# Exploring the interface of a minibinder for YhfK

The target is YhfK, a putative sugar epimerase from Pseudomonadota.

Target sequence: MKILVAGANGAIGQILVDKLIERGYEVAGMVRKESQQDALRKAGAEAVLADLTDKESLAKAVEQRDAVVFVAGSKGKALESVDRDGAIHLCDTAKNADVPRFILLSSIFAGRPEQGPENLQPYLKAKLAADVHMQKSGLDYTILRPGALKDTAETGAIRIDDSFEDTDAEISRADVAEVIAASLSEPKTIGAVFEFIAGDTPIDEALARLG

Starting binder sequence: GGNDDVEYDLGTEDGRLEAIRDELRDVLHELLREERRLRRLIDRLEEIGSSASAEIIAALRAAIAEIQADEAAVSALIEAVTAATGDPLFYFYT

Co-folded model of the target and the binder:
Amino acid sequence: MKILVAGANGAIGQILVDKLIERGYEVAGMVRKESQQDALRKAGAEAVLADLTDKESLAKAVEQRDAVVFVAGSKGKALESVDRDGAIHLCDTAKNADVPRFILLSSIFAGRPEQGPENLQPYLKAKLAADVHMQKSGLDYTILRPGALKDTAETGAIRIDDSFEDTDAEISRADVAEVIAASLSEPKTIGAVFEFIAGDTPIDEALARLG
Amino acid sequence: GGNDDVEYDLGTEDGRLEAIRDELRDVLHELLREERRLRRLIDRLEEIGSSASAEIIAALRAAIAEIQADEAAVSALIEAVTAATGDPLFYFYT
Repeated sequence: MKILVAGANGAIGQILVDKLIERGYEVAGMVRKESQQDALRKAGAEAVLADLTDKESLAKAVEQRDAVVFVAGSKGKALESVDRDGAIHLCDTAKNADVPRFILLSSIFAGRPEQGPENLQPYLKAKLAADVHMQKSGLDYTILRPGALKDTAETGAIRIDDSFEDTDAEISRADVAEVIAASLSEPKTIGAVFEFIAGDTPIDEALARLG
Repeated sequence: GGNDDVEYDLGTEDGRLEAIRDELRDVLHELLREERRLRRLIDRLEEIGSSASAEIIAALRAAIAEIQADEAAVSALIEAVTAATGDPLFYFYT
């Protein structure tokens, strides 16, 4: 199974690439700069030059893939062009290339931005716009809405809910990468949109209970 | 700009701290890789099942414990740097 990862050079993306290769997937990582290609190749992945803000660059990146994973972000510096429109461009490109499986990394509160912290609402609205576009695409999507991201030890366990009330809900970036990797092999995640945080249920078991 | 990985503003304190945080994340990522490699070696030795494997497995578990201690230390440093930047969006950066 051939997987394209947008955001492969990011914190979650680097962990995810390793996890996907370990699971036996063929992995291609999207990078914008030639200087980023060698790190991906050393990890055992193909490196693909593409730019989420340049729609035409994406067509070649998605060719002959079985699935696309979007974990890219702009660290708040380009919410509309990267976090929102980059996801939308890649969604449209995958659809046009008949690549049906798409995992979109979103955020807790993206389905209800006005209930999130006020300082995060522009970010949450950008994620919501991408989520809504994905839901209308006809793709076999999974939309993942993790809690606040931490660089802490991987636990292998989560809790899934329709919505969490607590803004202190958090999860390690390594566990988010595991949820993404596990979703690719779990049919119950197709068409799922869910929030998740650190918890007590092993990830594979939690995903198998969806639906 | 755009969907690129960050170019740090090394003229500011926050930009220098962001660069340090990303170097620490690279260290954490390498430690996680080492741990997974050692765990796969344990799995292969368990499939063999010889009594000689038991001593090697014990040594590998001891090495994993040392790596896990380093992971915890690096994670705490990343957390400290994250707190020092004061950027509320850090917890949403992918």

All structures and substitution effects here are computed predictions, not measurements.

## Round 1: Asn3 and Tyr93

The binder takes histidine in place of Asn3, which rests against the target's Val82, and phenylalanine in place of Tyr93, which hydrogen-bonds to the backbone of target Lys75. Predicted affinity holds steady, so the starting design remains the current lead. Both contacts go, but Phe93 still lies against Lys75 and keeps a backbone bond to target Arg173, suggesting that the hydroxyl is dispensable.

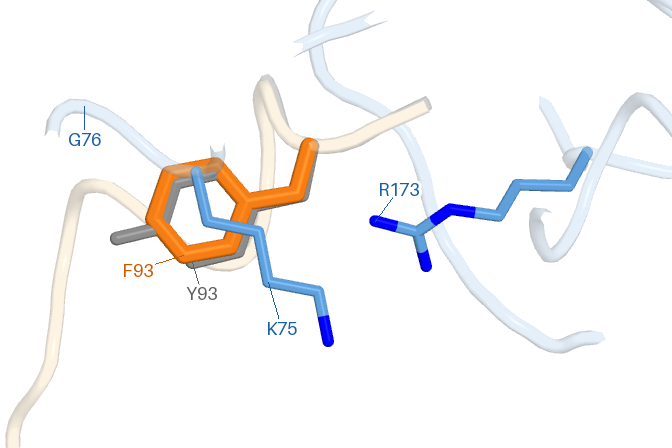
Phenylalanine (orange) in place of Tyr93 (gray), with target Lys75, Gly76 and Arg173 in blue. These views use one predicted model apiece and draw its polar contacts as dashes; the text follows the consensus of the predictions, so the two can differ.

## Round 2: Asp4 and Phe92

Glycine goes in place of both Asp4, which has no steady partner, and Phe92, which nestles against target Leu120 and Tyr123. The variant scores level with the current lead. Gly4 only grazes the target, and the ring's packing is gone. A backbone bond to target Arg173 passes from binder Phe90 to Gly92, which may cushion the loss.

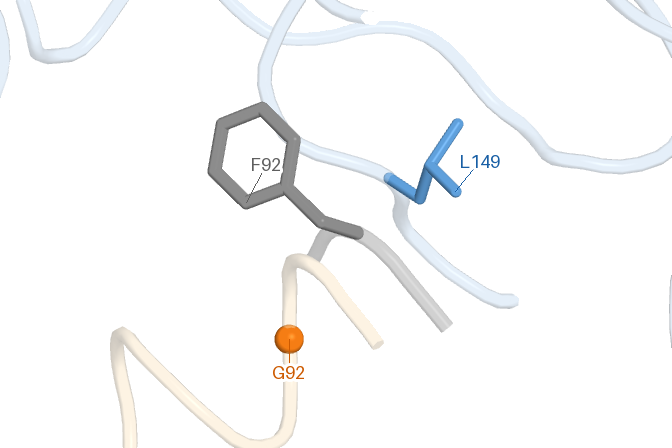
Glycine in place of Phe92 near target Leu149, with the old binder overlaid on the new pose.

## Round 3: Phe92 and Tyr93

This round puts tyrosine in place of Phe92, beside target Leu120 and Tyr123, and arginine in place of Tyr93, beside target Lys75. The ranking is essentially unchanged. Tyr92 adds contact with target Ala148, while Arg93 keeps the backbone bond to target Arg173, an interaction that needs no ring.

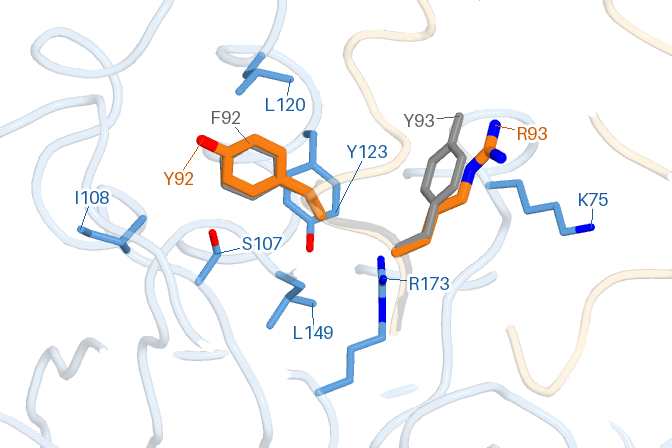
Tyrosine in place of Phe92 and arginine in place of Tyr93, with target Lys75, Leu120, Tyr123 and Arg173.

## Round 4: Asp26

The first helix receives isoleucine in place of Asp26, which only brushes target Gln14. Predicted affinity stays about the same. Ile26 finds no lasting partner, so the position probably contributes little.

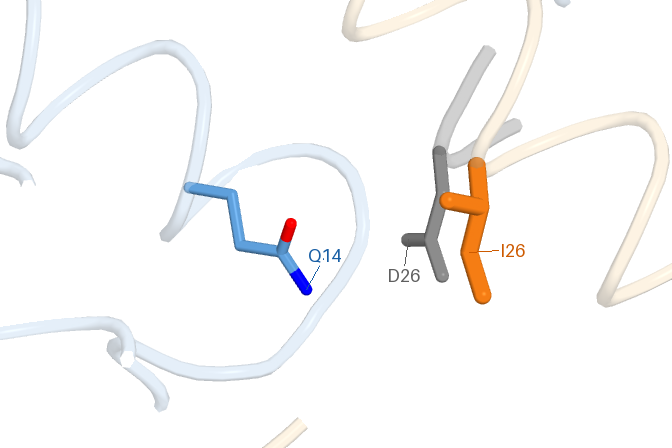
Isoleucine in place of Asp26, with target Gln14.

## Round 5: Asp4 and Arg25

Glutamate goes in place of the unengaged Asp4, and phenylalanine in place of Arg25. That first-helix arginine forms a salt bridge with target Asp151 but sits near the target's positive Lys75 and Arg173. The pair scores on a par with the current lead. Glu4 skims the surface, and Phe25 leans on target Ala11 and Asp151. Relief from repulsion may offset the lost bridge.

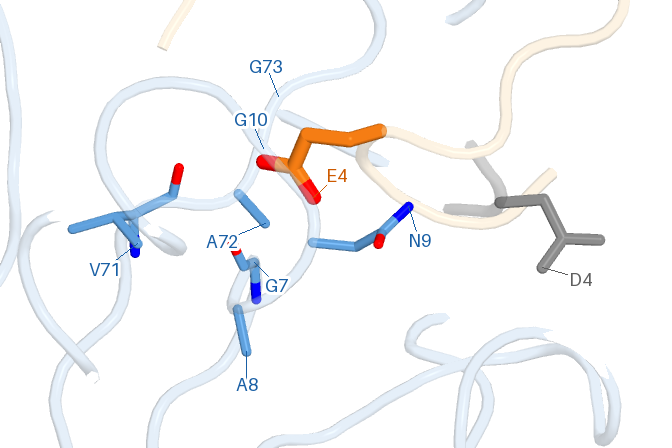
Glutamate in place of Asp4 near target Gly10, Ala72 and Gly73, with the old binder overlaid on the new pose.

## Round 6: Arg40

Here histidine stands in place of Arg40, a first-helix residue bridged to target Glu22. The design ranks about the same. His40 makes no steady contact, which suggests that the bridge is worth little.

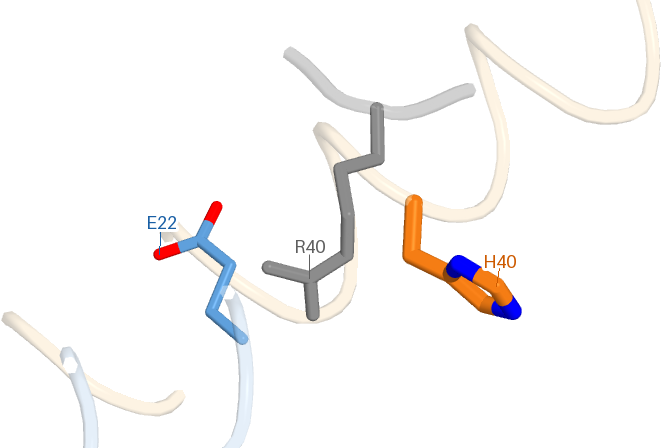
Histidine in place of Arg40, with target Glu22.

## Round 7: Arg40

Next comes glycine in place of Arg40, the same partner of target Glu22. Expected binding is again unchanged. Gly40 does not reach the target, though binder Glu79 now touches target Lys150. Salt bridges often gain little over contact with water, which could explain both results at position 40.

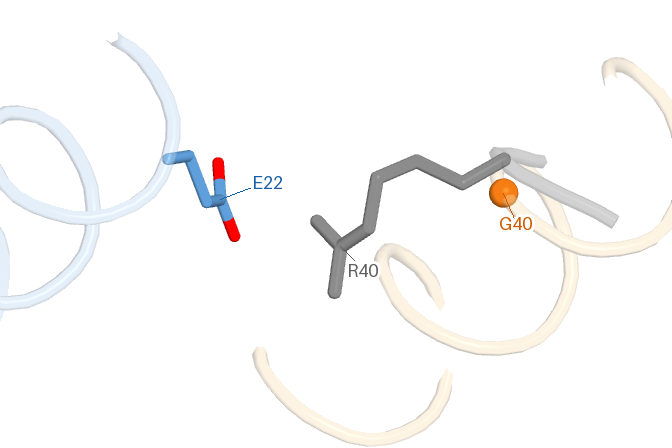
Glycine in place of Arg40, with target Glu22.

## Round 8: Arg25

The substitution is glutamine in place of Arg25, which pairs with target Asp151 close to target Lys75 and Arg173. Predicted affinity increases, and this variant becomes the current lead.

Gln25 hydrogen-bonds to Asp151. Its neutral amide probably suits this patch of mixed charge because it can engage the carboxylate without repelling the positive neighbors.

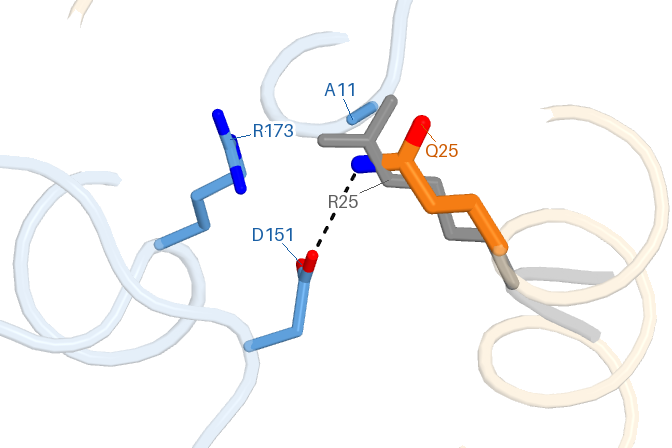
Glutamine in place of Arg25, with target Ala11, Asp151 and Arg173.

## Round 9: His29 and Arg36

The first helix takes tyrosine in place of His29, which hydrogen-bonds to target Gln14 and Asp18, and lysine in place of Arg36, which bridges to Asp18. The result scores alongside the current lead and is not kept. Tyr29 retains the Asp18 bond and packing against target Gln14 and Ile15, while Lys36 pairs with target Glu22. These look like roughly even trades.

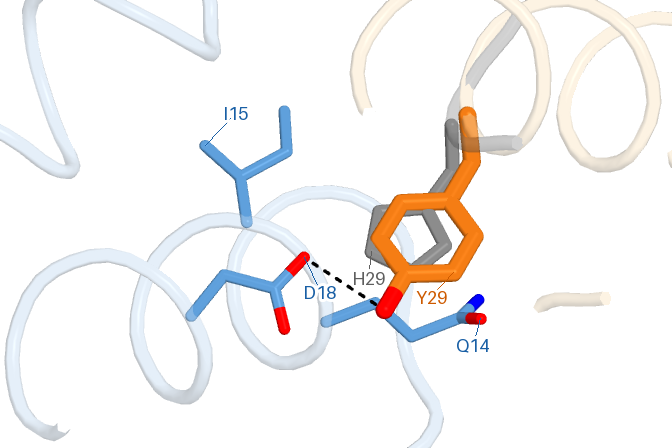
Tyrosine in place of His29, with target Gln14, Ile15 and Asp18.

## Round 10: Asp5 and Glu79

Tyrosine goes in place of Asp5, an N-terminal loop residue that bridges to target Arg32 and hydrogen-bonds to target Gln36. In the second helix, aspartate goes in place of Glu79, which hardly reaches target Lys150. This design is expected to be a stronger binder and takes over as the current lead.

Tyr5 settles against target Arg32, Leu52 and Val82 and hydrogen-bonds to the Leu52 backbone, while binder Asn3 and Asp4 gain hydrogen bonds of their own. Asp79 forms a salt bridge with Lys150. The ring may anchor the loop, and the shorter acid may position its charge better, but neither can be credited alone.

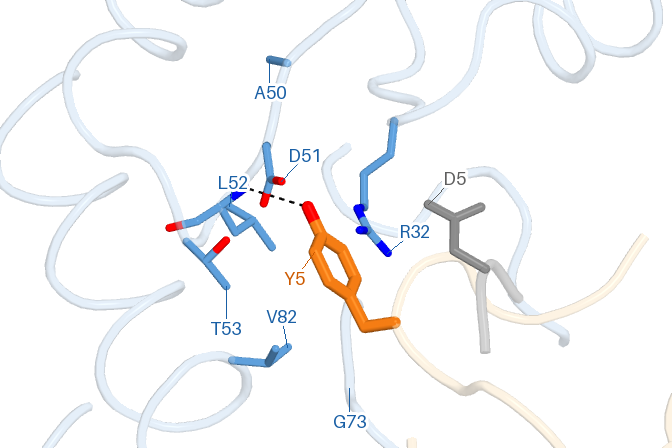
Tyrosine in place of Asp5 near target Arg32, Leu52 and Val82, with the old binder overlaid on the new pose.

## Round 11: Phe90

The third helix gets asparagine in place of Phe90, whose backbone hydrogen-bonds to target Arg173. The variant scores far below the current lead. Asn90 loses that bond, and binder Arg21 now lies near the like-charged target Lys75. The ring may hold the backbone in position, a job that asparagine, a poor helix former, is unlikely to do.

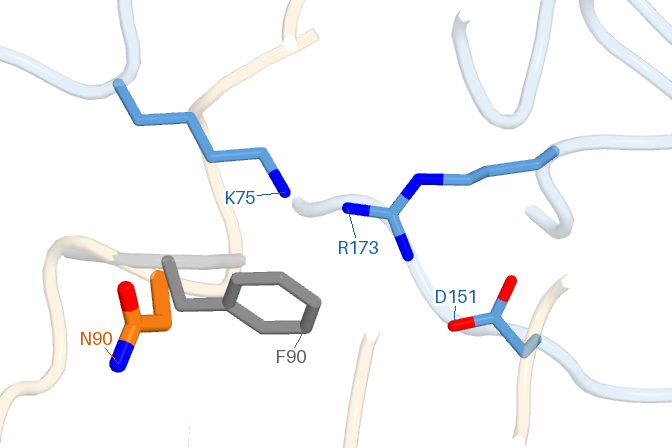
Asparagine in place of Phe90, with target Lys75, Asp151 and Arg173.

## Round 12: Asp22

Lysine in place of Asp22 reverses a first-helix charge that pairs with target Lys75. Predicted affinity is about the same. Lys22 loses the bridge and lightly touches target Asn9 and Gln14, perhaps escaping repulsion by turning away.

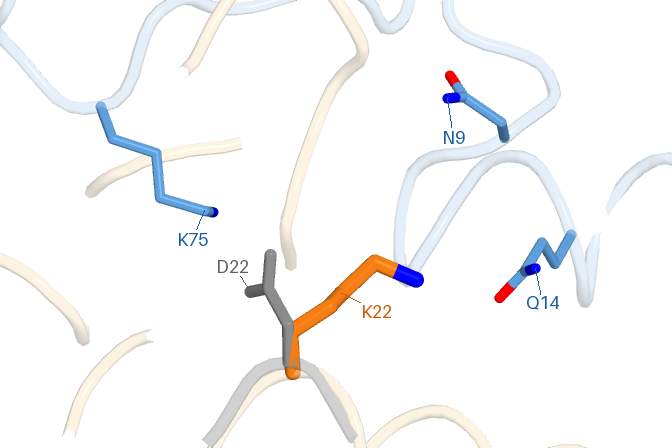
Lysine in place of Asp22, with target Asn9, Gln14 and Lys75.

## Round 13: Tyr8 and Ile78

This variant has arginine in place of Tyr8, a loop residue grazing target Lys75, and valine in place of Ile78, which presses on target Asp151 from the second helix. It ranks lower and is set aside. Arg8 brings positive charge near Lys75, and the shorter Val78 scarcely reaches Asp151. Repulsion, lost packing or both could be responsible.

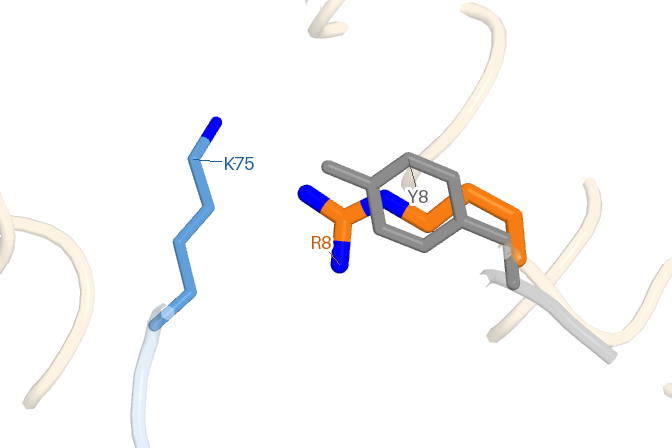
Arginine in place of Tyr8, with target Lys75.

## Round 14: Phe92

Tryptophan goes in place of Phe92, which in the current lead contacts target Ile108, Leu120 and Ala148. The two designs score alike, so phenylalanine stays. Trp92 keeps those contacts and adds target Phe109. The site seems to have room for a larger ring without rewarding it.

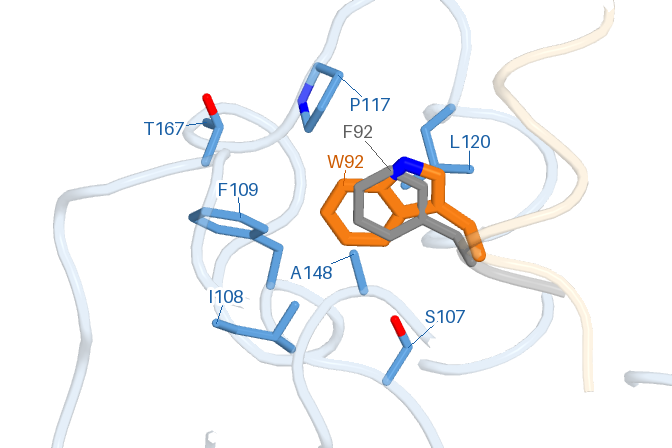
Tryptophan in place of Phe92, with target Ile108, Phe109, Leu120 and Ala148.

## Round 15: Phe90

Now alanine sits in place of Phe90, whose main chain bonds to target Arg173. The result is expected to be a weaker binder. The bond disappears again, and binder Arg21 again approaches target Lys75. Alanine favors helices, which may explain why it costs less than asparagine, but the ring's bulk appears to matter too.

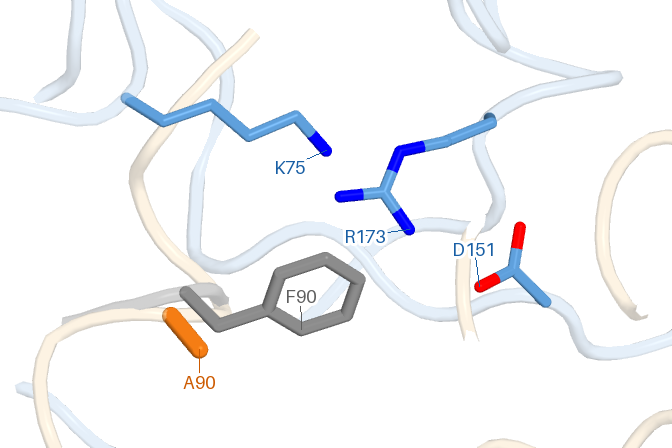
Alanine in place of Phe90, with target Lys75, Asp151 and Arg173.

## Round 16: Arg33

The first helix takes lysine in place of Arg33, a salt-bridge partner of target Asp18. The variant is superior by the score and becomes the current lead.

Lys33 keeps the bridge and also packs against Asp18, while binder Arg36 gains a bridge to target Glu154. A hydrogen bond to target Gln14 and some packing against target Ile15 are lost. A better fit to the two acids plausibly outweighs those losses.

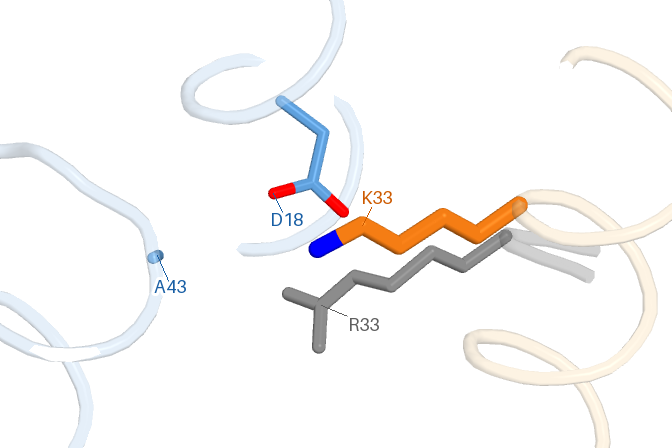
Lysine in place of Arg33, with target Asp18 and Ala43.

## Round 17: Gln25

Valine goes in place of Gln25, which lies against target Asp151 and hydrogen-bonds to it. Predicted affinity decreases sharply. Val25 touches target Ala11 instead, and binder His29 loses its bond to the backbone of target Gln14.

Valine offers the carboxylate no hydrogen bond, and its branched shape suits helices poorly. Phenylalanine also lacked that bond, but it was compared with arginine, whose charge probably carried its own cost.

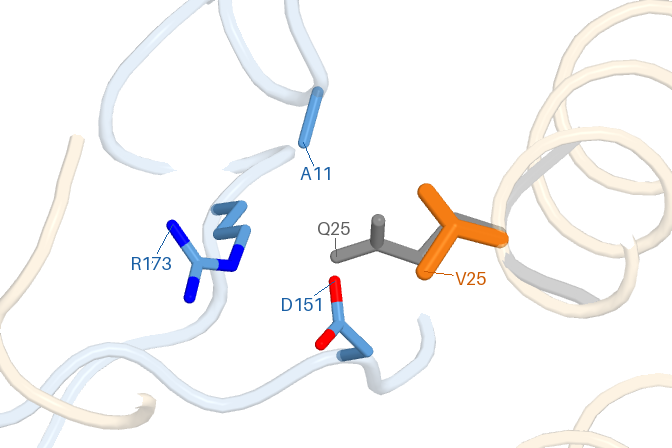
Valine in place of Gln25, with target Ala11, Asp151 and Arg173.

## The top-ranked design

The best design comes from round 16 and ranks far higher than the start. It carries tyrosine in place of Asp5, glutamine in place of Arg25, lysine in place of Arg33 and aspartate in place of Glu79, and its interface is predicted with confidence.

Final sequence: GGNDYVEYDLGTEDGRLEAIRDELQDVLHELLKEERRLRRLIDRLEEIGSSASAEIIAALRAAIAEIQADEAAVSALIDAVTAATGDPLFYFYT

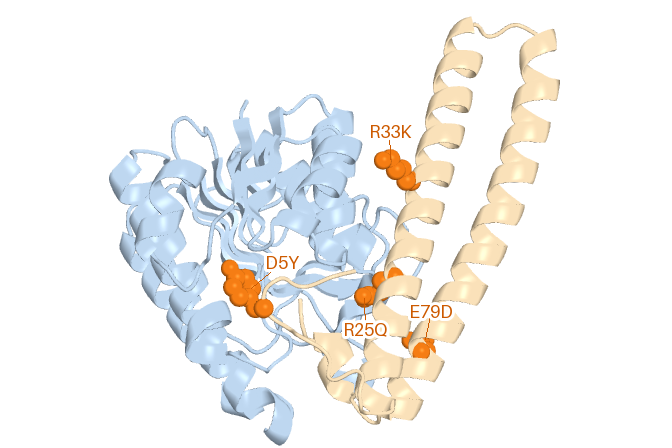
The final complex, with the target pale blue, the binder pale orange and side chains that differ from the start as orange spheres.

## What YhfK wants from a binder

The predictions favor a neutral hydrogen-bonding side chain at binder position 25, facing target Asp151, and phenylalanine at 90, where the backbone meets target Arg173. At 33 they prefer lysine to arginine against target Asp18. They also favor Tyr5, against target Arg32, Leu52 and Val82, together with Asp79 opposite target Lys150, though these were tested only as a pair.

Binder positions 22, 26, 40, 92 and 93 tolerate the substitutions tried, even where contacts vanish. The predictions argue against arginine or valine at 25, asparagine or alanine at 90, and the combination of a positive charge at 8 with a shorter side chain at 78.